# A nanobody against a methyltransferase domain

The target is a methyltransferase type 11 domain-containing protein. The site consists of a strand, a neighbouring helix and nearby loops, including the C-terminal tail. All structures and outcomes described here were predicted by computer; none was measured.

Target sequence: MDLSHYRASSAERERAGSLLSLIPAAGKLALDIGARDGHFSLLLAERFDRVIALDLTLPRISHPRVECVAGNAAALPYEDNAIDLVFCAEVLEHIPPPLLSRVCGELERVCRGTLVIGVPYKQDLRFGRTTCYTCRQTNPPWGHVNSFDEQRLAQLFPLCSVRTVAFAGQTTERTNALSAWLMDRAGNPYGTYVQEEPCVHCGSKLLPPPERSIAQKVLTRLAFWTRRFSDSSRPRGNWIHMAFSKAGAPPPQNREAMAHSTNGQIPGVLQ

Starting nanobody: DVQLVESGGGLVQPGGSLRLSCAASESPLSRYEMAWYRQGPGEQRELVAVIDVFGKTNYADSVKGRFTISRDNAKNMVYLLMSNLRPEDTAVYYCNRYGYEPWGQGTQVTVSS

Predicted complex (target, then binder):
Amino acid sequence: MDLSHYRASSAERERAGSLLSLIPAAGKLALDIGARDGHFSLLLAERFDRVIALDLTLPRISHPRVECVAGNAAALPYEDNAIDLVFCAEVLEHIPPPLLSRVCGELERVCRGTLVIGVPYKQDLRFGRTTCYTCRQTNPPWGHVNSFDEQRLAQLFPLCSVRTVAFAGQTTERTNALSAWLMDRAGNPYGTYVQEEPCVHCGSKLLPPPERSIAQKVLTRLAFWTRRFSDSSRPRGNWIHMAFSKAGAPPPQNREAMAHSTNGQIPGVLQ
Amino acid sequence: DVQLVESGGGLVQPGGSLRLSCAASESPLSRYEMAWYRQGPGEQRELVAVIDVFGKTNYADSVKGRFTISRDNAKNMVYLLMSNLRPEDTAVYYCNRYGYEPWGQGTQVTVSS
């Protein structure tokens, strides 16, 4: 069997494995922010007594330990320190910038123990743009309105310590201001039009680009040629995954569930 | 898998200072929250200090104000500076990723007049 055809599936398995390595082995209550199809909610249910699968659209997951909730992460209906694991993968890059601090504040507020965040790493939002052919405005790839690195993520959770930083996947794709400008002028024919997210400016569904004019074909060739002047950084991780601990929380247990908290002191290793 | 080697221990008088070092040969410590532990004679191993990936620190009450944990990511090292040492600080000191086994040999610190 030739396994070379599984490259995209291999990348998704690597991403999922990296996130799972950051999740505690056991606990009482987990919150899966942006649960969608419930892939991670079901995996969390193997380790946690209860899982809340939260999304803007009510998730459809049938499992005795999973409770589906339609909700907004900017206003979580849970008390402070109520949730043992807050799991938030592939969400923060979509949050409108004015709301980002509020969402992160809510994730941190409800978390008692571990917070796991997964997002694209240092994504250049100029690569893969679309043009909305209803309003003619340009849009970021996949509706991603935020780009993150380790420092930015750490600053969004000031009441937590950073326990682990991990990377998954690889990307070498780069662009620059000139190439992106040329691609915008050409109507962004190679953008992420298969995305579900609508135009960030007018809300219309993004339609496939029309056939390029001769001028647009020339501009796309120039745009590809000018990419040679991009920052030539070494290959980097495609995703960043960070595990945070709420102040005073014990380390996650890999094989045994254990509650340990003493007067703000550093918790012991394996009781 | 990660090999951690503790060093810098020794015999010191009360009120003295020592700096312990933790070196790793294969994995970048910069990606992990790191901790120092100690185990005195006949006692259980206890957590002494923790430093997160970005240098945020936390200490056991018994050592606050006297011990300082630090890291040098360029050298792939973690340190514990111990000042104003007391006889009760006598122990074998261990460095590890927070929450991980196994343990190295440790480094002995003895505070005695």

Numbering runs sequentially along each chain, not by an antibody scheme. Every residue named from 150 upward belongs to the target, and all lower numbers belong to the binder.

At the start, the binder's R31, E33 and V53 made backbone hydrogen bonds with the target strand at V165, R163 and V162, respectively. F54 lay against the helix, and Y98 against R163 and P251. Each round tested one or two swaps on the working design, the best found up to that point.

## CDR2 and the tail-facing side of CDR3

Round 1 tried D52Q+N58I. D52 had rested against S161 and V162 and hydrogen-bonded to the V162 backbone, while N58 had no stable contact. The variant scored far below the starting design and could not be placed with confidence. The longer glutamine may have disrupted a closely fitted bond, though N58I could have contributed.

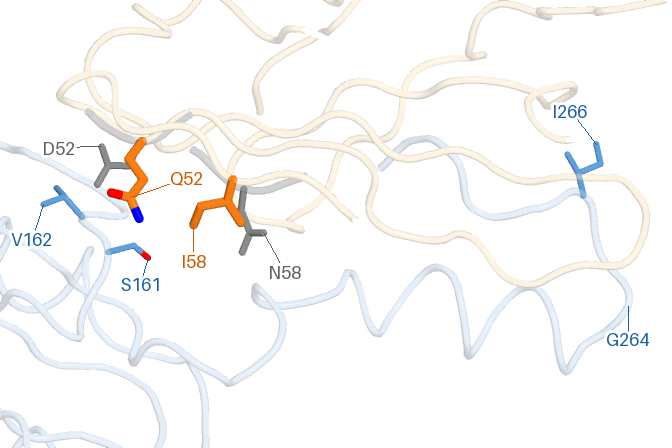
D52Q+N58I with target S161, V162, G264 and I266; close-ups show old side chains in gray, new ones in orange and target residues in blue. The close-ups each come from a single predicted structure, whose polar contacts are dashed; the text follows the consensus of the predictions, so the two can differ.

Round 2 made the single swap E101Y, where the glutamate had only grazed L270. It ranked lower and was dropped. In a shifted pose, the tyrosine lay against A257, H260 and I266, while the binder's Y37 reached P267, and L47 and N58 reached L270. These added tail contacts do not explain the decline.

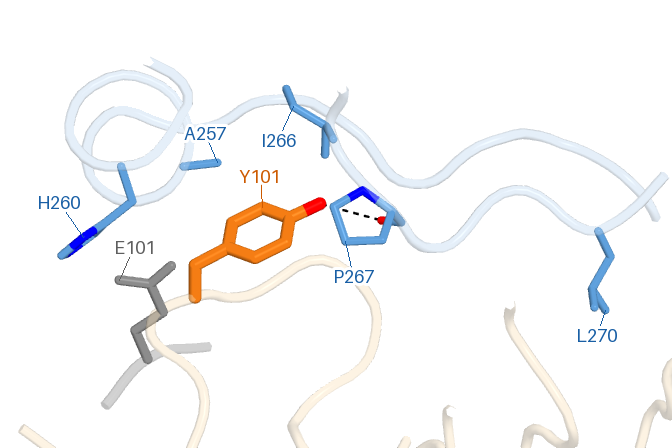
E101Y with target A257, H260, I266, P267 and L270.

Round 3 combined F54V+E101Y. F54 had contacted E150, Q151, A154 and V162, and E101 had brushed L270. The pair scored above the starting design and became the working design. V54 kept the same partners, while Y101 only skimmed the tail. As the pose moved, Y37 gained P267 and R31 lost F167. Since E101Y alone had hurt, F54V probably supplied the benefit, perhaps because a compact side chain fitted more easily between helix and strand.

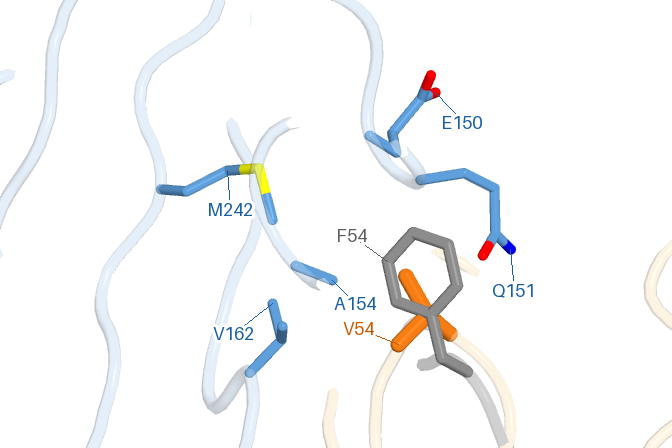
F54V with target E150, Q151, A154, V162 and M242.

## The strand and the loops around it

In round 4 the swaps were R31V+G99R. R31 had lain against V165 and shared a backbone hydrogen bond with it; G99 had lightly touched P251 and A257. This variant ranked far lower, with no reliable placement. Either a branched valine beside the strand or a bulky, positive arginine in place of glycine could have been responsible.

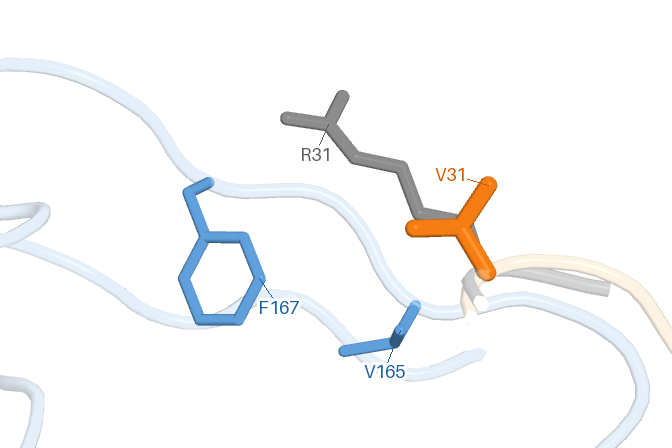
R31V overlaid on the earlier pose, with target V165 and F167.

Round 5 tested R31S+Y100K, replacing the same arginine at V165 and a tyrosine with no consistent partner. The result was level with the working design, which stayed in place. S31 kept the backbone bond, K100 formed a salt bridge with E256, and Y37 left P267 as the pose shifted. The arginine side chain therefore seemed dispensable, as might be expected for a bond made by the main chain.

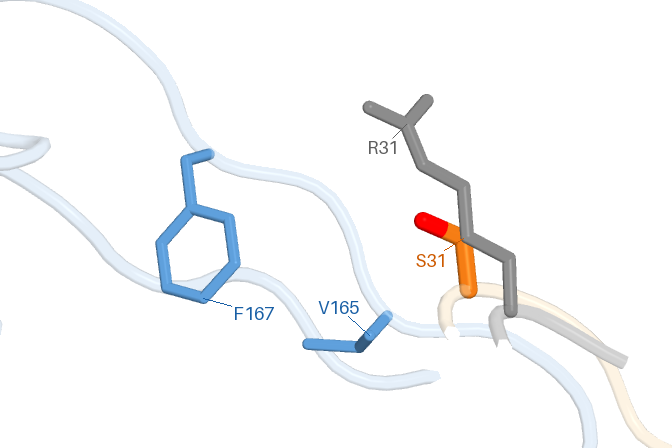
R31S with target V165 and F167.

Next came V53I+Y100F in round 6. V53 had bonded backbone to backbone with V162 and nestled against V162, T164 and V165; Y100 had no regular contact. The pair scored far below the working design, and no convincing pose emerged. Isoleucine's extra carbon may have crowded the strand, although neither swap was tested alone.

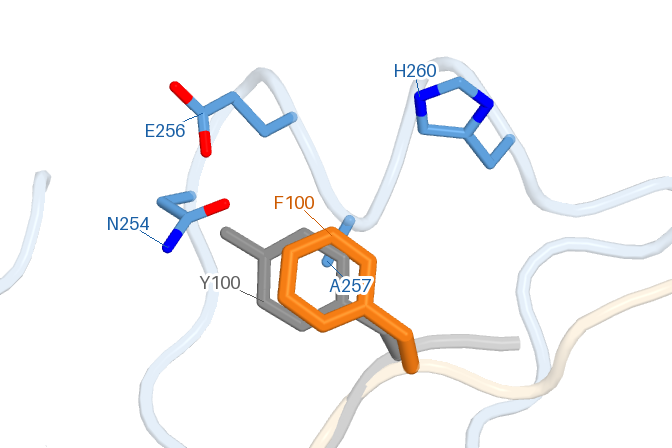
Y100F overlaid on the earlier pose, with target N254, E256, A257 and H260.

Round 7 changed one residue, K56D, where the lysine had hydrogen-bonded to the backbone of P158 and C160. The variant ranked far lower and lacked a trustworthy pose. Lysine can donate hydrogen bonds to backbone carbonyl oxygens, whereas the short, negative aspartate cannot and would probably be repelled by them.

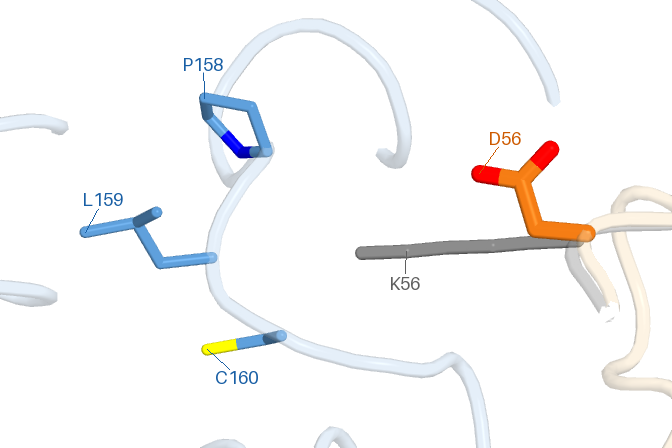
K56D overlaid on the earlier pose, with target P158, L159 and C160.

Round 8 paired E33D+Y101V. E33 had hydrogen-bonded to S161 and lain along R163, making both a backbone bond and a salt bridge with it. Y101 had skimmed H260, S261, T262, Q265 and P267. The design scored far below the working one, again without a dependable placement. Aspartate kept the charge but shortened the side chain, so lost reach was a plausible cause, though Y101V could not be excluded.

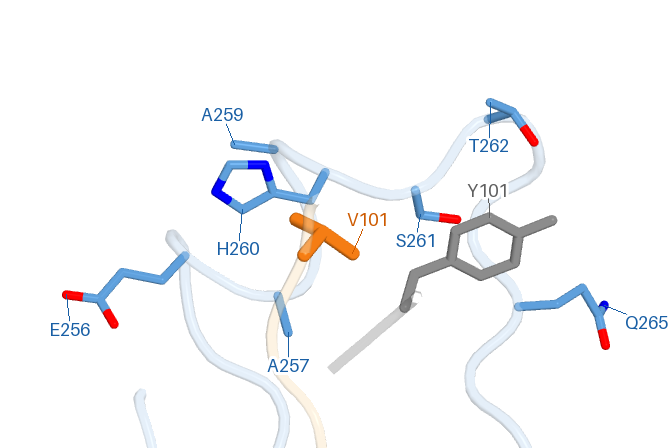
Y101V overlaid on the earlier pose, with target residues including H260, S261, T262 and Q265.

## CDR3 and the start of the tail

Round 9 introduced G99D at the glycine that had grazed P251 and A257. It ranked higher and was carried forward with F54V and E101Y. The pose shifted, D99 lightly touched P252 and N254, and Y37 lost P267. Such faint contacts do not account for the gain; replacing a flexible glycine may have steadied the loop.

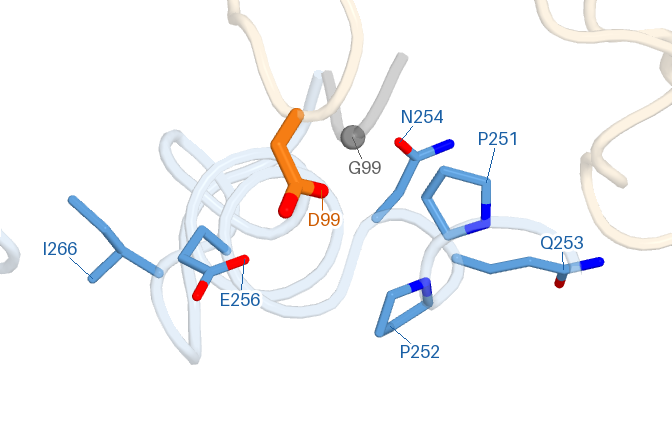
G99D with target residues including P251, P252, Q253 and N254.

In round 10, S30K+Y98V replaced residues that had only brushed V165 and R163, respectively. The ranking hardly moved, and neither swap was kept. K30 still just reached V165, and V98 settled against R163, but V54 lost V162 in the altered pose. The gain and loss may have offset each other.

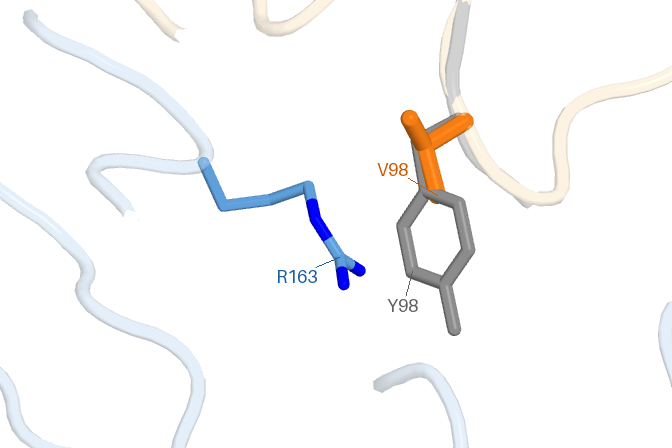
Y98V with target R163, the old binder overlaid on the new pose.

Round 11 tried Y101L, with the tyrosine by then resting on H260. It scored about level, so the tyrosine stayed. The pose moved and leucine met N263 instead, suggesting that the tail offered no specific pocket for the ring.

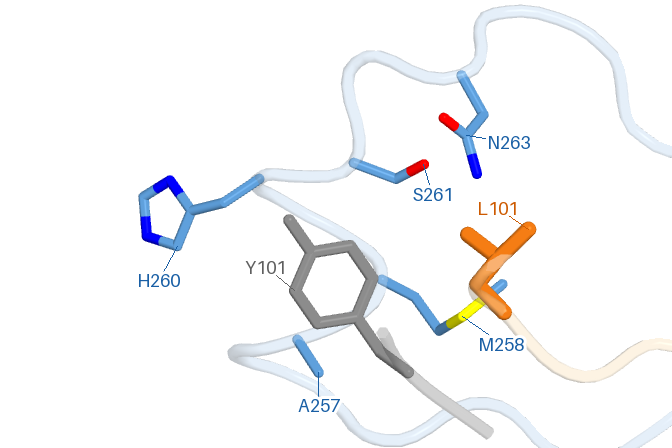
Y101L with target A257, M258, H260, S261 and N263.

Y98F, in round 12, removed the hydroxyl from a tyrosine that had been grazing R163. The variant ranked about the same and was not adopted. F98 found no lasting contact in the shifted pose, so both the hydroxyl and that light touch probably contributed little.

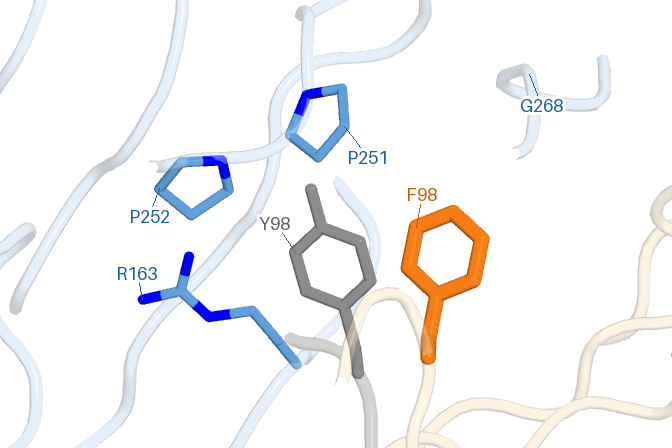
Y98F with target R163, P251, P252 and G268.

Round 13 applied Y98F+Y101F to the tyrosines at R163 and H260. Again the ranking was essentially unchanged, and the working design stood. The pose shifted and neither phenylalanine held a stable contact, further suggesting that these positions were peripheral.

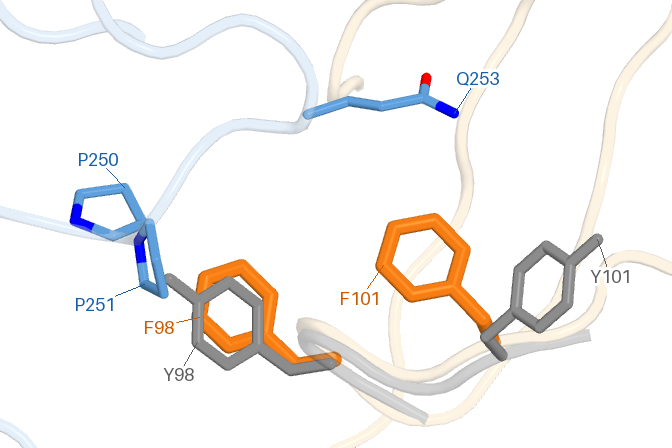
Y98F+Y101F with target P250, P251 and Q253, the old binder overlaid on the new pose.

## The centre of the strand

Round 14 tested D52V+Y98I. D52 had contacted S161 and V162 and bonded to the V162 backbone, while Y98 had brushed R163. The pair ranked far lower and yielded no credible pose. Because position 98 had accepted valine and phenylalanine, D52V was the likelier cause: a valine side chain cannot form hydrogen bonds.

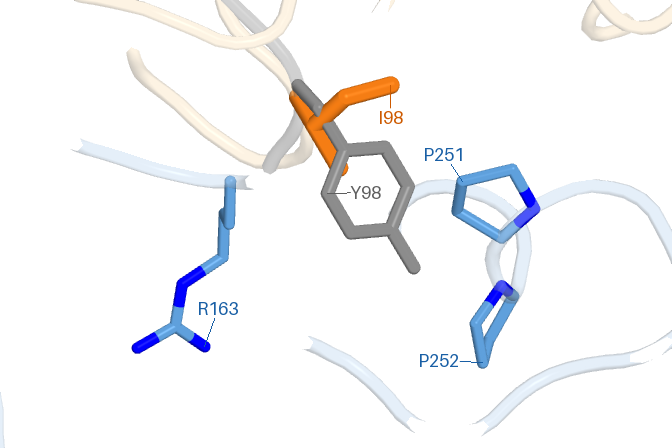
Y98I overlaid on the earlier pose, with target R163, P251 and P252.

Round 15 brought E33M+Y100H. E33 still hydrogen-bonded to S161 and had its packing and backbone bond with R163, though no longer the salt bridge; Y100 had no steady partner. The variant scored above the working design and replaced it. M33 lay against S161 and R163 and kept the backbone bond, H100 made no stable contact, and R31 regained F167 as the pose adjusted. Methionine's long, nonpolar chain may have suited the hydrocarbon stretch of R163, but the two swaps were never separated.

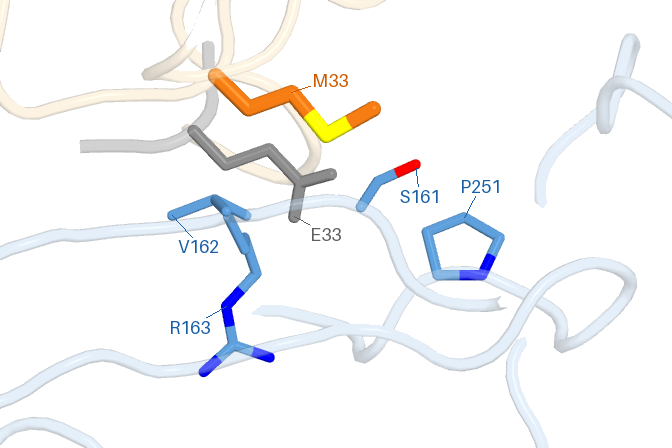
E33M with target S161, V162, R163 and P251.

Round 16 tried D52N+N58D. D52 had rested on V162 and bonded to its backbone, and N58 had grazed L270. The pair scored far below the working design and was discarded. N52 bonded to S161 instead, while D58 still brushed L270. In the shifted pose, V53 lost its backbone bond with V162, M33 lost S161, and R31 lost F167. Even a similarly sized amide may have been unable to hold CDR2 in position, although N58D could have shared the blame.

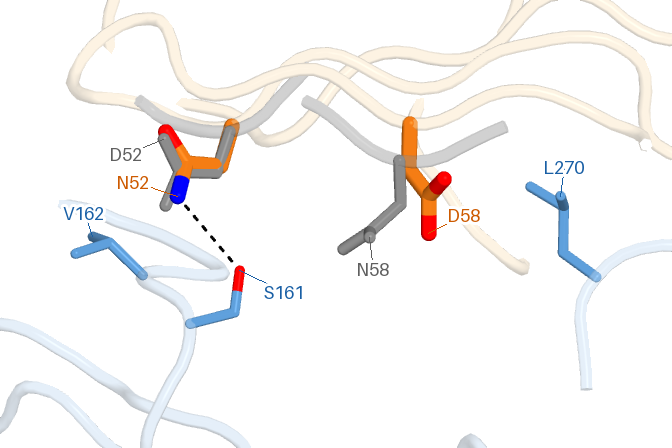
D52N+N58D with target S161, V162 and L270.

## The whole interface

The best design was the one from round 15, carrying E33M+F54V+G99D+Y100H+E101Y. It ranked far higher than the start, and its predicted interface was moderately confident. Alongside the strand and helix contacts, L47 rested on L270 and D99 on P251.

Final nanobody: DVQLVESGGGLVQPGGSLRLSCAASESPLSRYMMAWYRQGPGEQRELVAVIDVVGKTNYADSVKGRFTISRDNAKNMVYLLMSNLRPEDTAVYYCNRYDHYPWGQGTQVTVSS

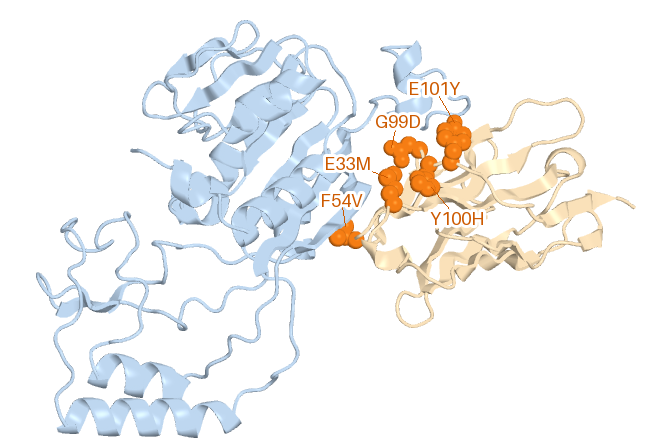
The final complex, with the target in pale blue, the binder in pale orange and side chains differing from the start as orange spheres.

The predictions favored a binder anchored to the target strand through backbone bonds from positions 31, 33 and 53. Beside these, they favored aspartate at 52 for the V162 backbone and lysine at 56 for the P158 and C160 backbone. Compact valines suited 53 and 54, and a long side chain such as methionine suited 33, where a salt bridge appeared unnecessary. Aspartate was preferred to glycine at 99, for uncertain reasons. Positions 98, 100 and 101 accepted several side chains, and extra tail contacts brought no dependable benefit.

The clearest swap to avoid was K56D. The predictions also weighed against replacing D52, enlarging V53, shortening residue 33 to aspartate, and combining R31V+G99R, although each of those warnings came from paired swaps.